The binder covers a mostly helical surface of a PcfJ-like protein from Eubacteriales. Basic side chains line one stretch, a hydrophobic patch lies beside them, and loops border both ends. The binder, a 72-residue miniprotein, meets this surface mainly with its third helix, helped by its second.

Target sequence: MEYRGYLDMCRRMGYDMKNSFVLYPKDLQKSYDKTARRYGQKIDTLTKRDFAAVYLQLSGRLDFEKDGLKIVYPDTPDDIVAEGNALHHCVGSYVERVAEEECIILFLRRCADECKPFYTIEVRGQEVVQIRGAGNCGMMPEVEAFVAAWKQRALCAPLPAAAA

Starting binder: NQEAIREAIRIMLSILESGGSSQARRDLIRVLRDFLSSGGPITEKQLRLMMLIFPNILQEEELEEEIEEEQQ

This is the structural model for those sequences.
Amino acid sequence: MEYRGYLDMCRRMGYDMKNSFVLYPKDLQKSYDKTARRYGQKIDTLTKRDFAAVYLQLSGRLDFEKDGLKIVYPDTPDDIVAEGNALHHCVGSYVERVAEEECIILFLRRCADECKPFYTIEVRGQEVVQIRGAGNCGMMPEVEAFVAAWKQRALCAPLPAAAA
Amino acid sequence: NQEAIREAIRIMLSILESGGSSQARRDLIRVLRDFLSSGGPITEKQLRLMMLIFPNILQEEELEEEIEEEQQ
């Protein structure tokens, strides 16, 4: 519903909803298009900001390296999209959920090839809820051993972001 | 290396403290001050994350100003 969608965006943008020119634009389609463009820009800006803030508070807390494997943090939302594309799984759609603090996405990489996606880890609170390799493949024994050791060392204490 | 990182953070703080008063700006100021006052090492990755947050705050404030001007 175009008019309701327009008003919803105006409300979310912080427009004065008592202003009659906001409520009753002379050209609804023009006002809709302008507001939709601004709304998309605001969401993109807030998402990038909030995403980066999550990892800023976590940097160093979840680091771990053992037996040629290591935990790598994404630097930007694009890194999560690239991870999903490279491994052919849906994790790339999780950017907004990370920004909203619903989960944390981490990369499990080989130390010898840190730039090559290997496994992707989803954490909620202090629990690993999912680990996915290429095409959603299951964990190899070496990955299982690494994850078990990592969980014992890194996830047994409260995370600062989760506590705030 | 550490001094270069800390100097970059101080420059960001100077810019943030000289401008607007949005909540996001105040939050980032507090975070940057905490990092500088903690005395511990600050990593290049942490600096990159700060450099991501900083320009997005400025972009959001520009949009808010534009909207306020149109509603006068």

All structures and binding outcomes here come from calculation, and none is measured. Every mutation is in the binder, and each variant is compared with the template, the best design so far.

## Variant 1

Problem: What does L63E do in helix 3?

Solution: The predicted effect is neutral. Leu63 packs against target Arg38. Glutamate keeps that contact, hydrogen-bonds to target Tyr15 and pairs with target Lys42. Binder Glu60 loses its own salt bridge to that lysine, so the gain may be only a trade.

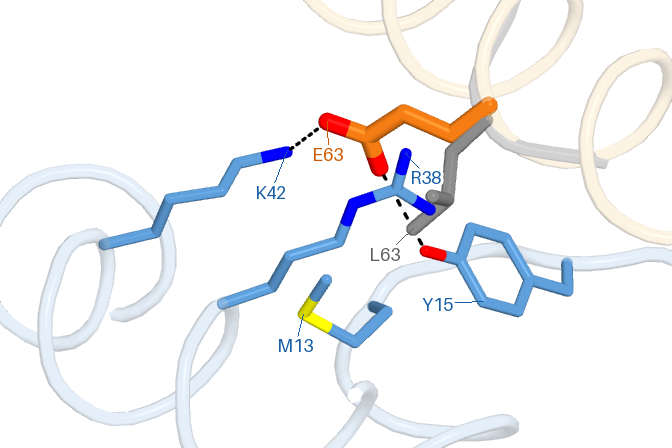
L63E near target Tyr15, Arg38 and Lys42, with the old side chain gray, the new one orange and target residues blue. Only one of the repeated predictions is pictured each time, with dashes for its possible hydrogen bonds; the description keeps to bonds found in a majority of the models.

## Variant 2

Problem: How does V31Y fare in helix 2?

Solution: It is disfavored by the calculation. Val31 rests against target Leu56, but with tyrosine no reliable pose emerges. The ring may be too bulky here.

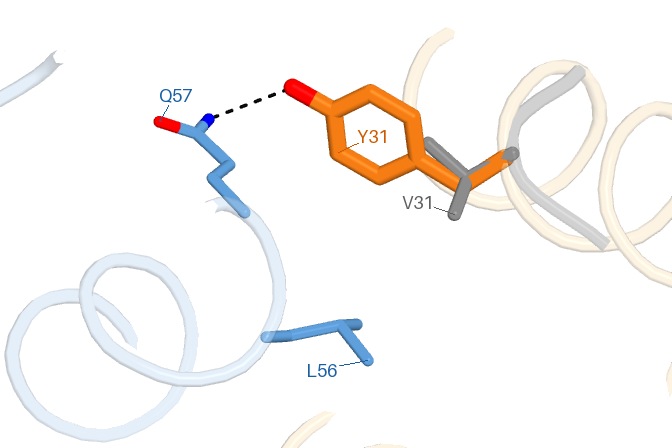
V31Y beside target Leu56 and Gln57.

## Variant 3

Problem: What follows from T43H+Q71W?

Solution: The predicted effect is negative. Neither Thr43, in a loop, nor Gln71, near the end of helix 3, holds a steady target contact. The variant's placement is uncertain, leaving the cause unexplained.

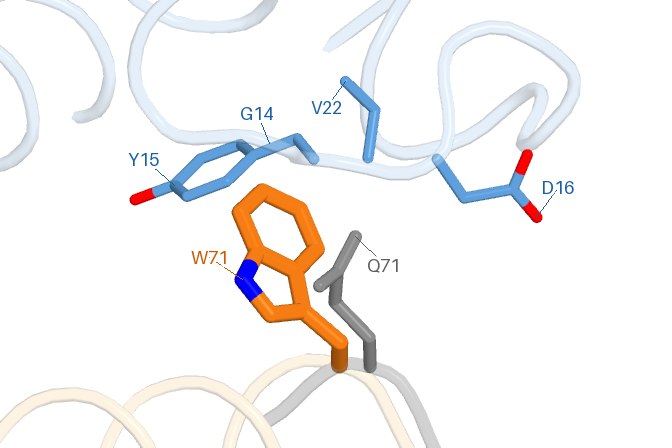
Q71W laid onto the template's pose, near target Tyr15, Asp16 and Val22.

## Variant 4

Problem: How does the interface respond to I53F?

Solution: The calculation disfavors it. Ile53, in helix 3, nestles among target Arg49, Ala52, Ala53 and Leu56. Phenylalanine yields no dependable pose, suggesting too little room for a ring.

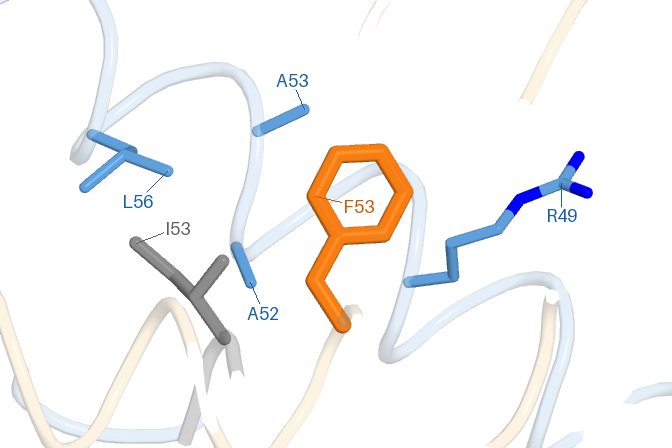
I53F among target Arg49, Ala52, Ala53 and Leu56.

## Variant 5

Problem: What happens with E60Y?

Solution: Its predicted effect is negative. Tyrosine removes the charge that pairs Glu60 with target Lys42, and the complex cannot be modelled with confidence. Either the lost charge or the added bulk could be responsible.

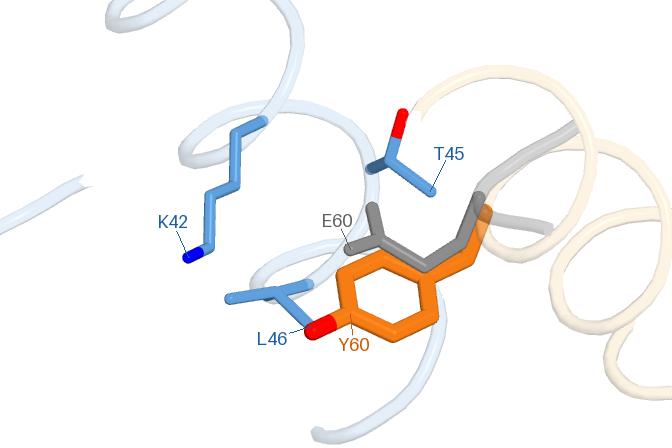
E60Y near target Lys42, Thr45 and Leu46.

## Variant 6

Problem: What does A24W bring to helix 2?

Solution: The calculation is indifferent. Ala24 has no steady contact, whereas tryptophan reaches target Arg49 and Ala53 and hydrogen-bonds to target Asp50. Losses elsewhere, including binder Glu60's salt bridge, may cancel the gain.

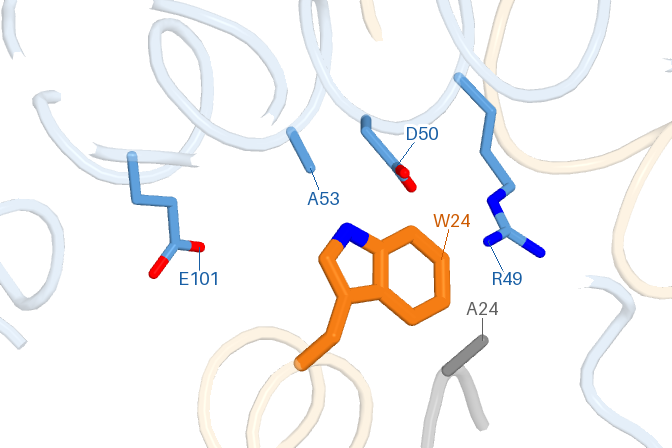
A24W near target Arg49, Asp50 and Ala53, with the old binder laid onto the new pose.

## Variant 7

Problem: How does K45R+N56L+Q71V compare with the template?

Solution: It is strongly favored by the calculation and becomes the template. Arg45 keeps the lysine's salt bridge to target Asp75, while its hydrogen bond moves from the backbone of target Tyr73 to that of Pro74. Where Asn56 touches only target Arg49, leucine also packs on target Thr45 and Lys48, plausibly because the carbon stems of basic residues suit a nonpolar neighbor. Position 71 gains a backbone hydrogen bond to target Asn19.

The pose shifts, and binder Glu60 leaves target Lys42 for Arg49. No single mutation can take the credit.

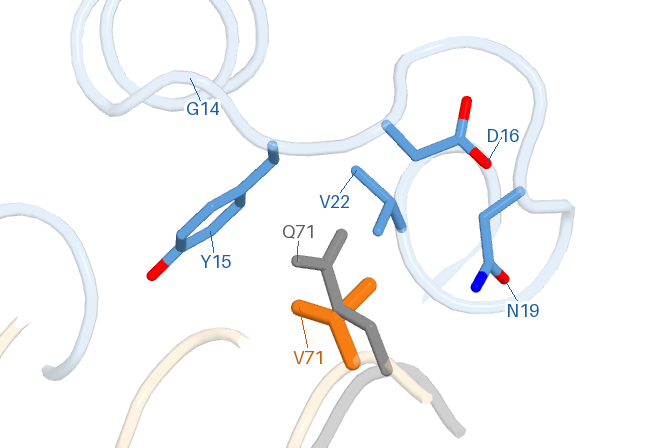
Q71V near target Tyr15, Asn19 and Val22.

## Variant 8

Problem: What is the effect of D27L in helix 2?

Solution: The predicted effect is negative. Asp27 only grazes target Ala164, and leucine finds no steady partner. Binder Glu60 loses its salt bridge to target Arg49, but local contacts do not explain the result.

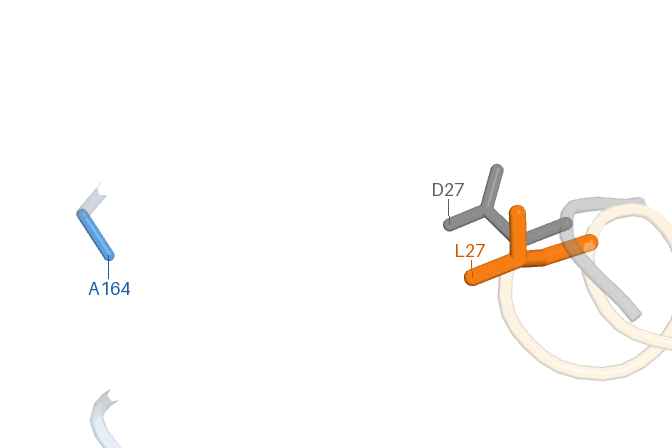
D27L with target Ala164.

## Variant 9

Problem: Does Q59I matter?

Solution: It is neither favored nor disfavored by the calculation. Glutamine and isoleucine both just brush target Thr45, so a more hydrophobic side chain apparently has little to bury.

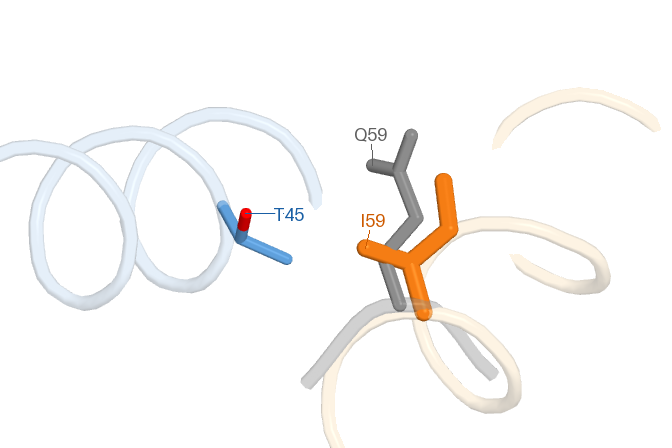
Q59I beside target Thr45.

## Variant 10

Problem: What comes of V31M+L63Q?

Solution: The pair is disfavored by the calculation. Met31 keeps valine's contact with target Leu56 and adds target Gln57. Gln63, however, gives up leucine's packing on target Arg38 and Lys42, and binder Glu60 loses its salt bridge. These losses may outweigh the added reach.

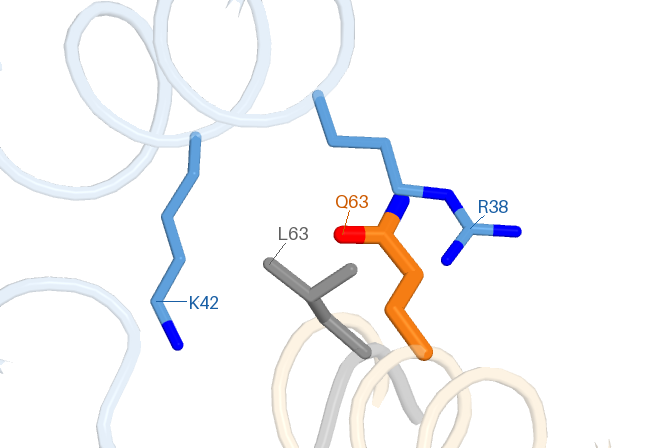
L63Q near target Arg38 and Lys42.

## Variant 11

Problem: How does R45K+L56N+L63I fare?

Solution: The predicted effect is strongly negative, and no trustworthy pose remains. In the template, these positions engage the target's Asp75 loop, its Thr45 to Arg49 stretch, and its Arg38 and Lys42. Two mutations restore starting residues, hinting that binder Arg45, Leu56 or both matter, though L63I confounds the comparison.

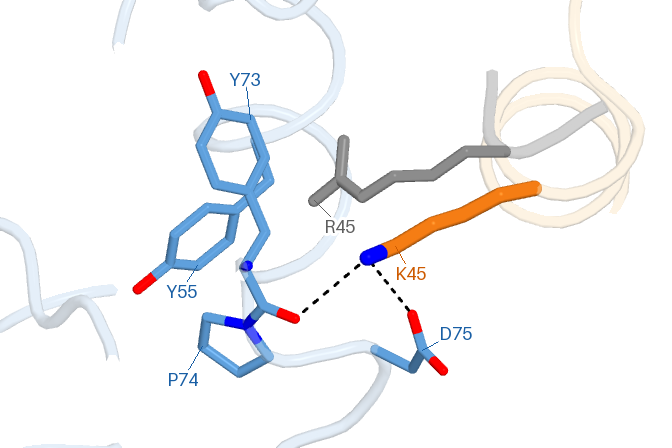
R45K near target Tyr73, Pro74 and Asp75.

## Variant 12

Problem: What do the two aliphatic swaps in L49I+I67V do?

Solution: The calculation strongly disfavors them. Ile49 retains leucine's packing on target Ala52, Tyr55 and Leu56 but loses Asp75, and binder Arg45's salt bridge to that aspartate disappears. Shortening Ile67 to valine keeps target Tyr15 but drops Met13 and Arg38. Exact shape seems to matter at one or both sites.

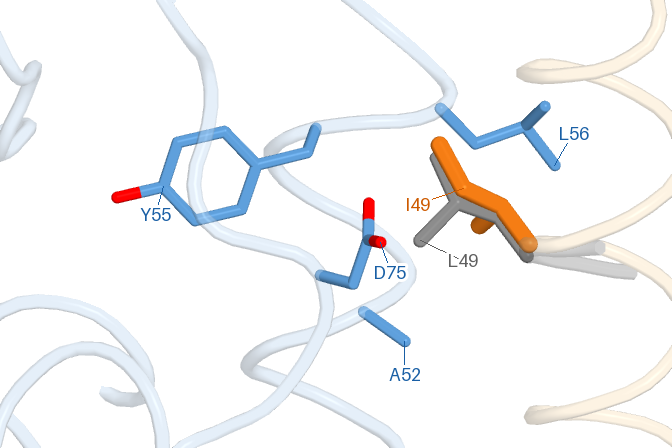
L49I among target Ala52, Tyr55, Leu56 and Asp75.

## Variant 13

Problem: What does L52I change?

Solution: The predicted effect is positive, and this variant becomes the template. Leu52 leans on target Asp75 and Thr76, whereas isoleucine packs on target Ala52. Methyl groups may be better company than a polar loop, but binder Ile53 also loses a contact, so the explanation is tentative.

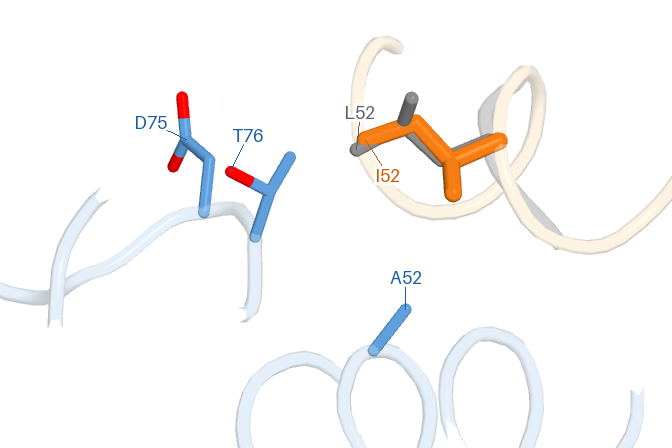
L52I with target Ala52, Asp75 and Thr76.

## Variant 14

Problem: What results from I53Q+L56Y+E60S?

Solution: The variant is heavily disfavored by the calculation. Gln53 still meets target Ala52 and Ala53, adding Arg49, and Tyr56 keeps leucine's partners. Ser60 loses glutamate's packing and its salt bridge to target Arg49. That loss, or polar groups replacing hydrocarbon, could explain the drop.

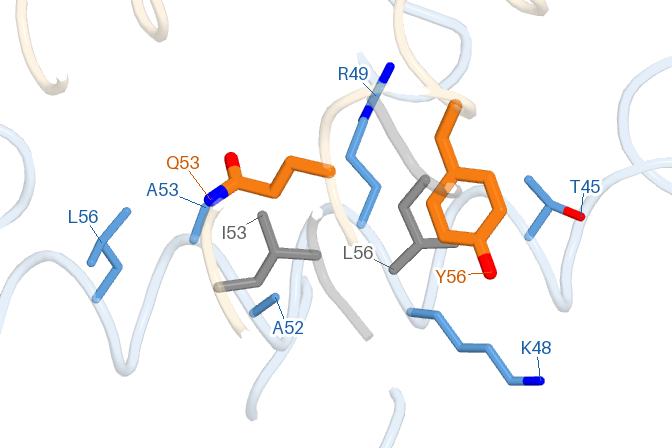
I53Q+L56Y against target Thr45, Lys48, Arg49, Ala52 and Ala53.

## Variant 15

Problem: What does L63I do alone?

Solution: The predicted effect is negligible, so the template stands. Isoleucine trades leucine's packing on target Arg38 and Lys42 for target Gln41. This tolerance suggests that the other two mutations drive the outcome of variant 11.

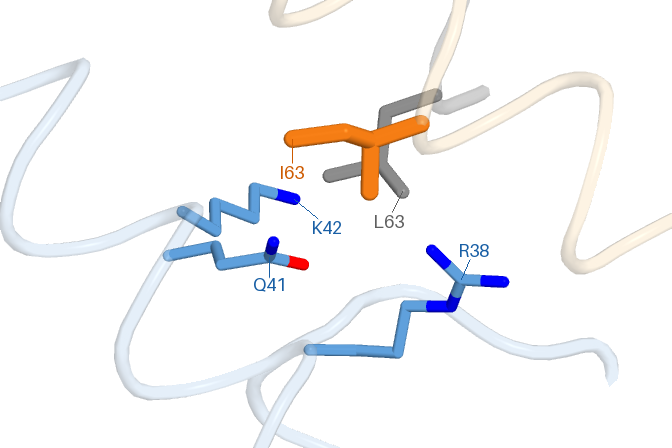
L63I near target Arg38, Gln41 and Lys42.

## Variant 16

Problem: How does the design respond to L56N+I67V?

Solution: The predicted effect is sharply negative, with no reliable placement on the target. Asparagine replaces the leucine lying across target Thr45, Lys48 and Arg49, and valine shortens the side chain against target Tyr15 and Arg38. Reduced nonpolar packing is a likely cause, though neither mutation is isolated.

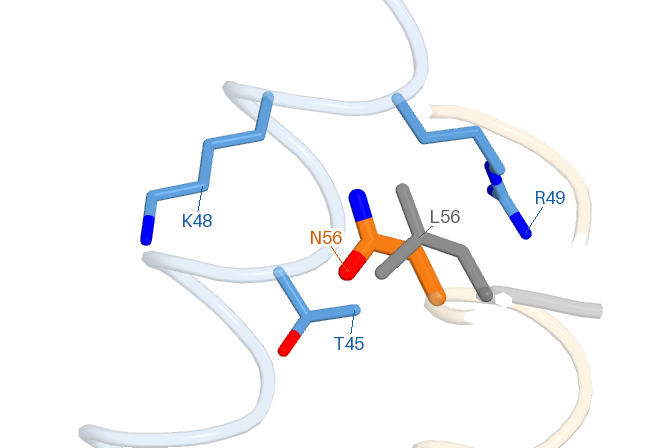
L56N beside target Thr45, Lys48 and Arg49.

## Variant 17

Problem: What is the outcome of L28F+E70D?

Solution: The calculation favors the pair, which is carried into the template. In helix 2, Leu28 has no steady contact, and phenylalanine only skims target Leu56. Asp70 keeps glutamate's salt bridges to target Lys34 and Arg38 and also packs on that lysine. Binder Gln59 and Glu66 gain hydrogen bonds to target Thr45 and Arg38, respectively. Helix 3 may sit more snugly, through either mutation or both.

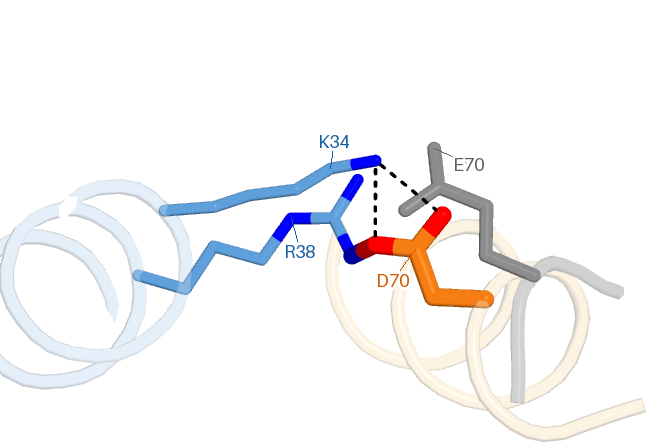
E70D with target Lys34 and Arg38.

## Variant 18

Problem: What happens with L56T+L63Y+I67G?

Solution: It is strongly disfavored by the calculation. Thr56 loses contact with target Lys48, Tyr63 leaves the target's Arg38, Gln41 and Lys42 for Phe21 and Val22, and Gly67 loses all of isoleucine's packing. The pose shifts, breaking binder Glu64's salt bridge to target Lys42. Glycine may also destabilize the helix.

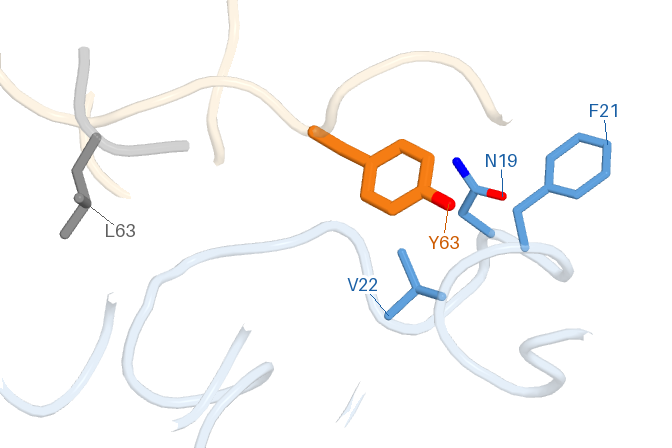
L63Y near target Asn19, Phe21 and Val22, with the old binder laid onto the new pose.

## Variant 19

Problem: How does E64Y+E66W+I67L perform?

Solution: A large negative effect is predicted. The aromatic residues remove salt bridges to target Lys42 and Arg38. In the shifted pose, Tyr64 only grazes target Asp16, Trp66 packs on target Tyr15, and Leu67 keeps none of isoleucine's contacts. Rings appear to be poor substitutes for acids here, although I67L may share the blame.

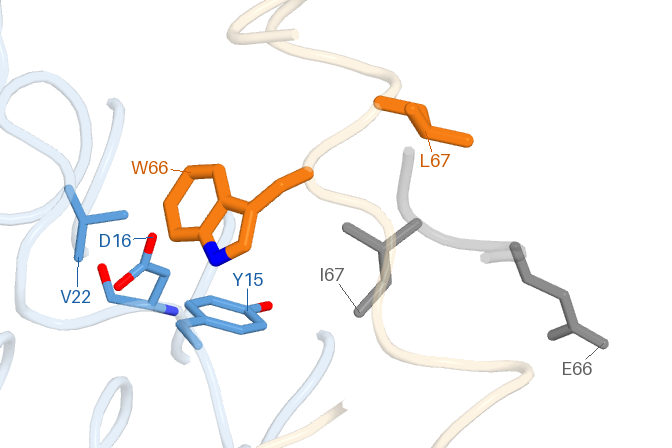
E66W+I67L near target Tyr15, Asp16 and Val22, with the old binder laid onto the new pose.

## What this target wants

The best design is variant 17, which carries L28F+K45R+L52I+N56L+E70D+Q71V. It is predicted to bind far better than the start, with a confidently modelled interface.

Final binder: NQEAIREAIRIMLSILESGGSSQARRDFIRVLRDFLSSGGPITERQLRLMMIIFPLILQEEELEEEIEEDVQ

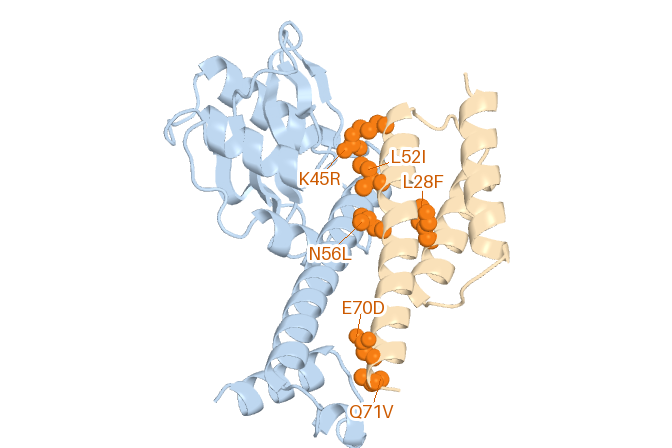
The final complex, with the target pale blue, the binder pale orange and side chains that differ from the start as orange spheres.

The predictions favor a helix that combines aliphatic packing with matching charges. At one end, binder Arg45 and Arg48 pair with target Asp75. Binder Leu49 and Ile53 cover the patch around target Ala52 and Leu56, supported by Phe35 and Met50, and isoleucine is preferred to leucine at binder position 52. Further along, binder Leu56 lies across target Thr45, Lys48 and Arg49, and binder Ile67 meets target Met13, Tyr15 and Arg38. Every variant replacing either is strongly disfavored, though always with other mutations present.

The calculations also favor keeping acids at binder positions 60, 64, 66 and 70, facing target Arg49, Lys42, Arg38 and Lys34. Binder position 63 is more forgiving, accepting glutamate or isoleucine, and extra contacts from position 24 bring no predicted gain. The changes to avoid are aromatic rings at binder positions 31, 53 and 60, and combinations that remove the acids or trim the aliphatic side chains along helix 3.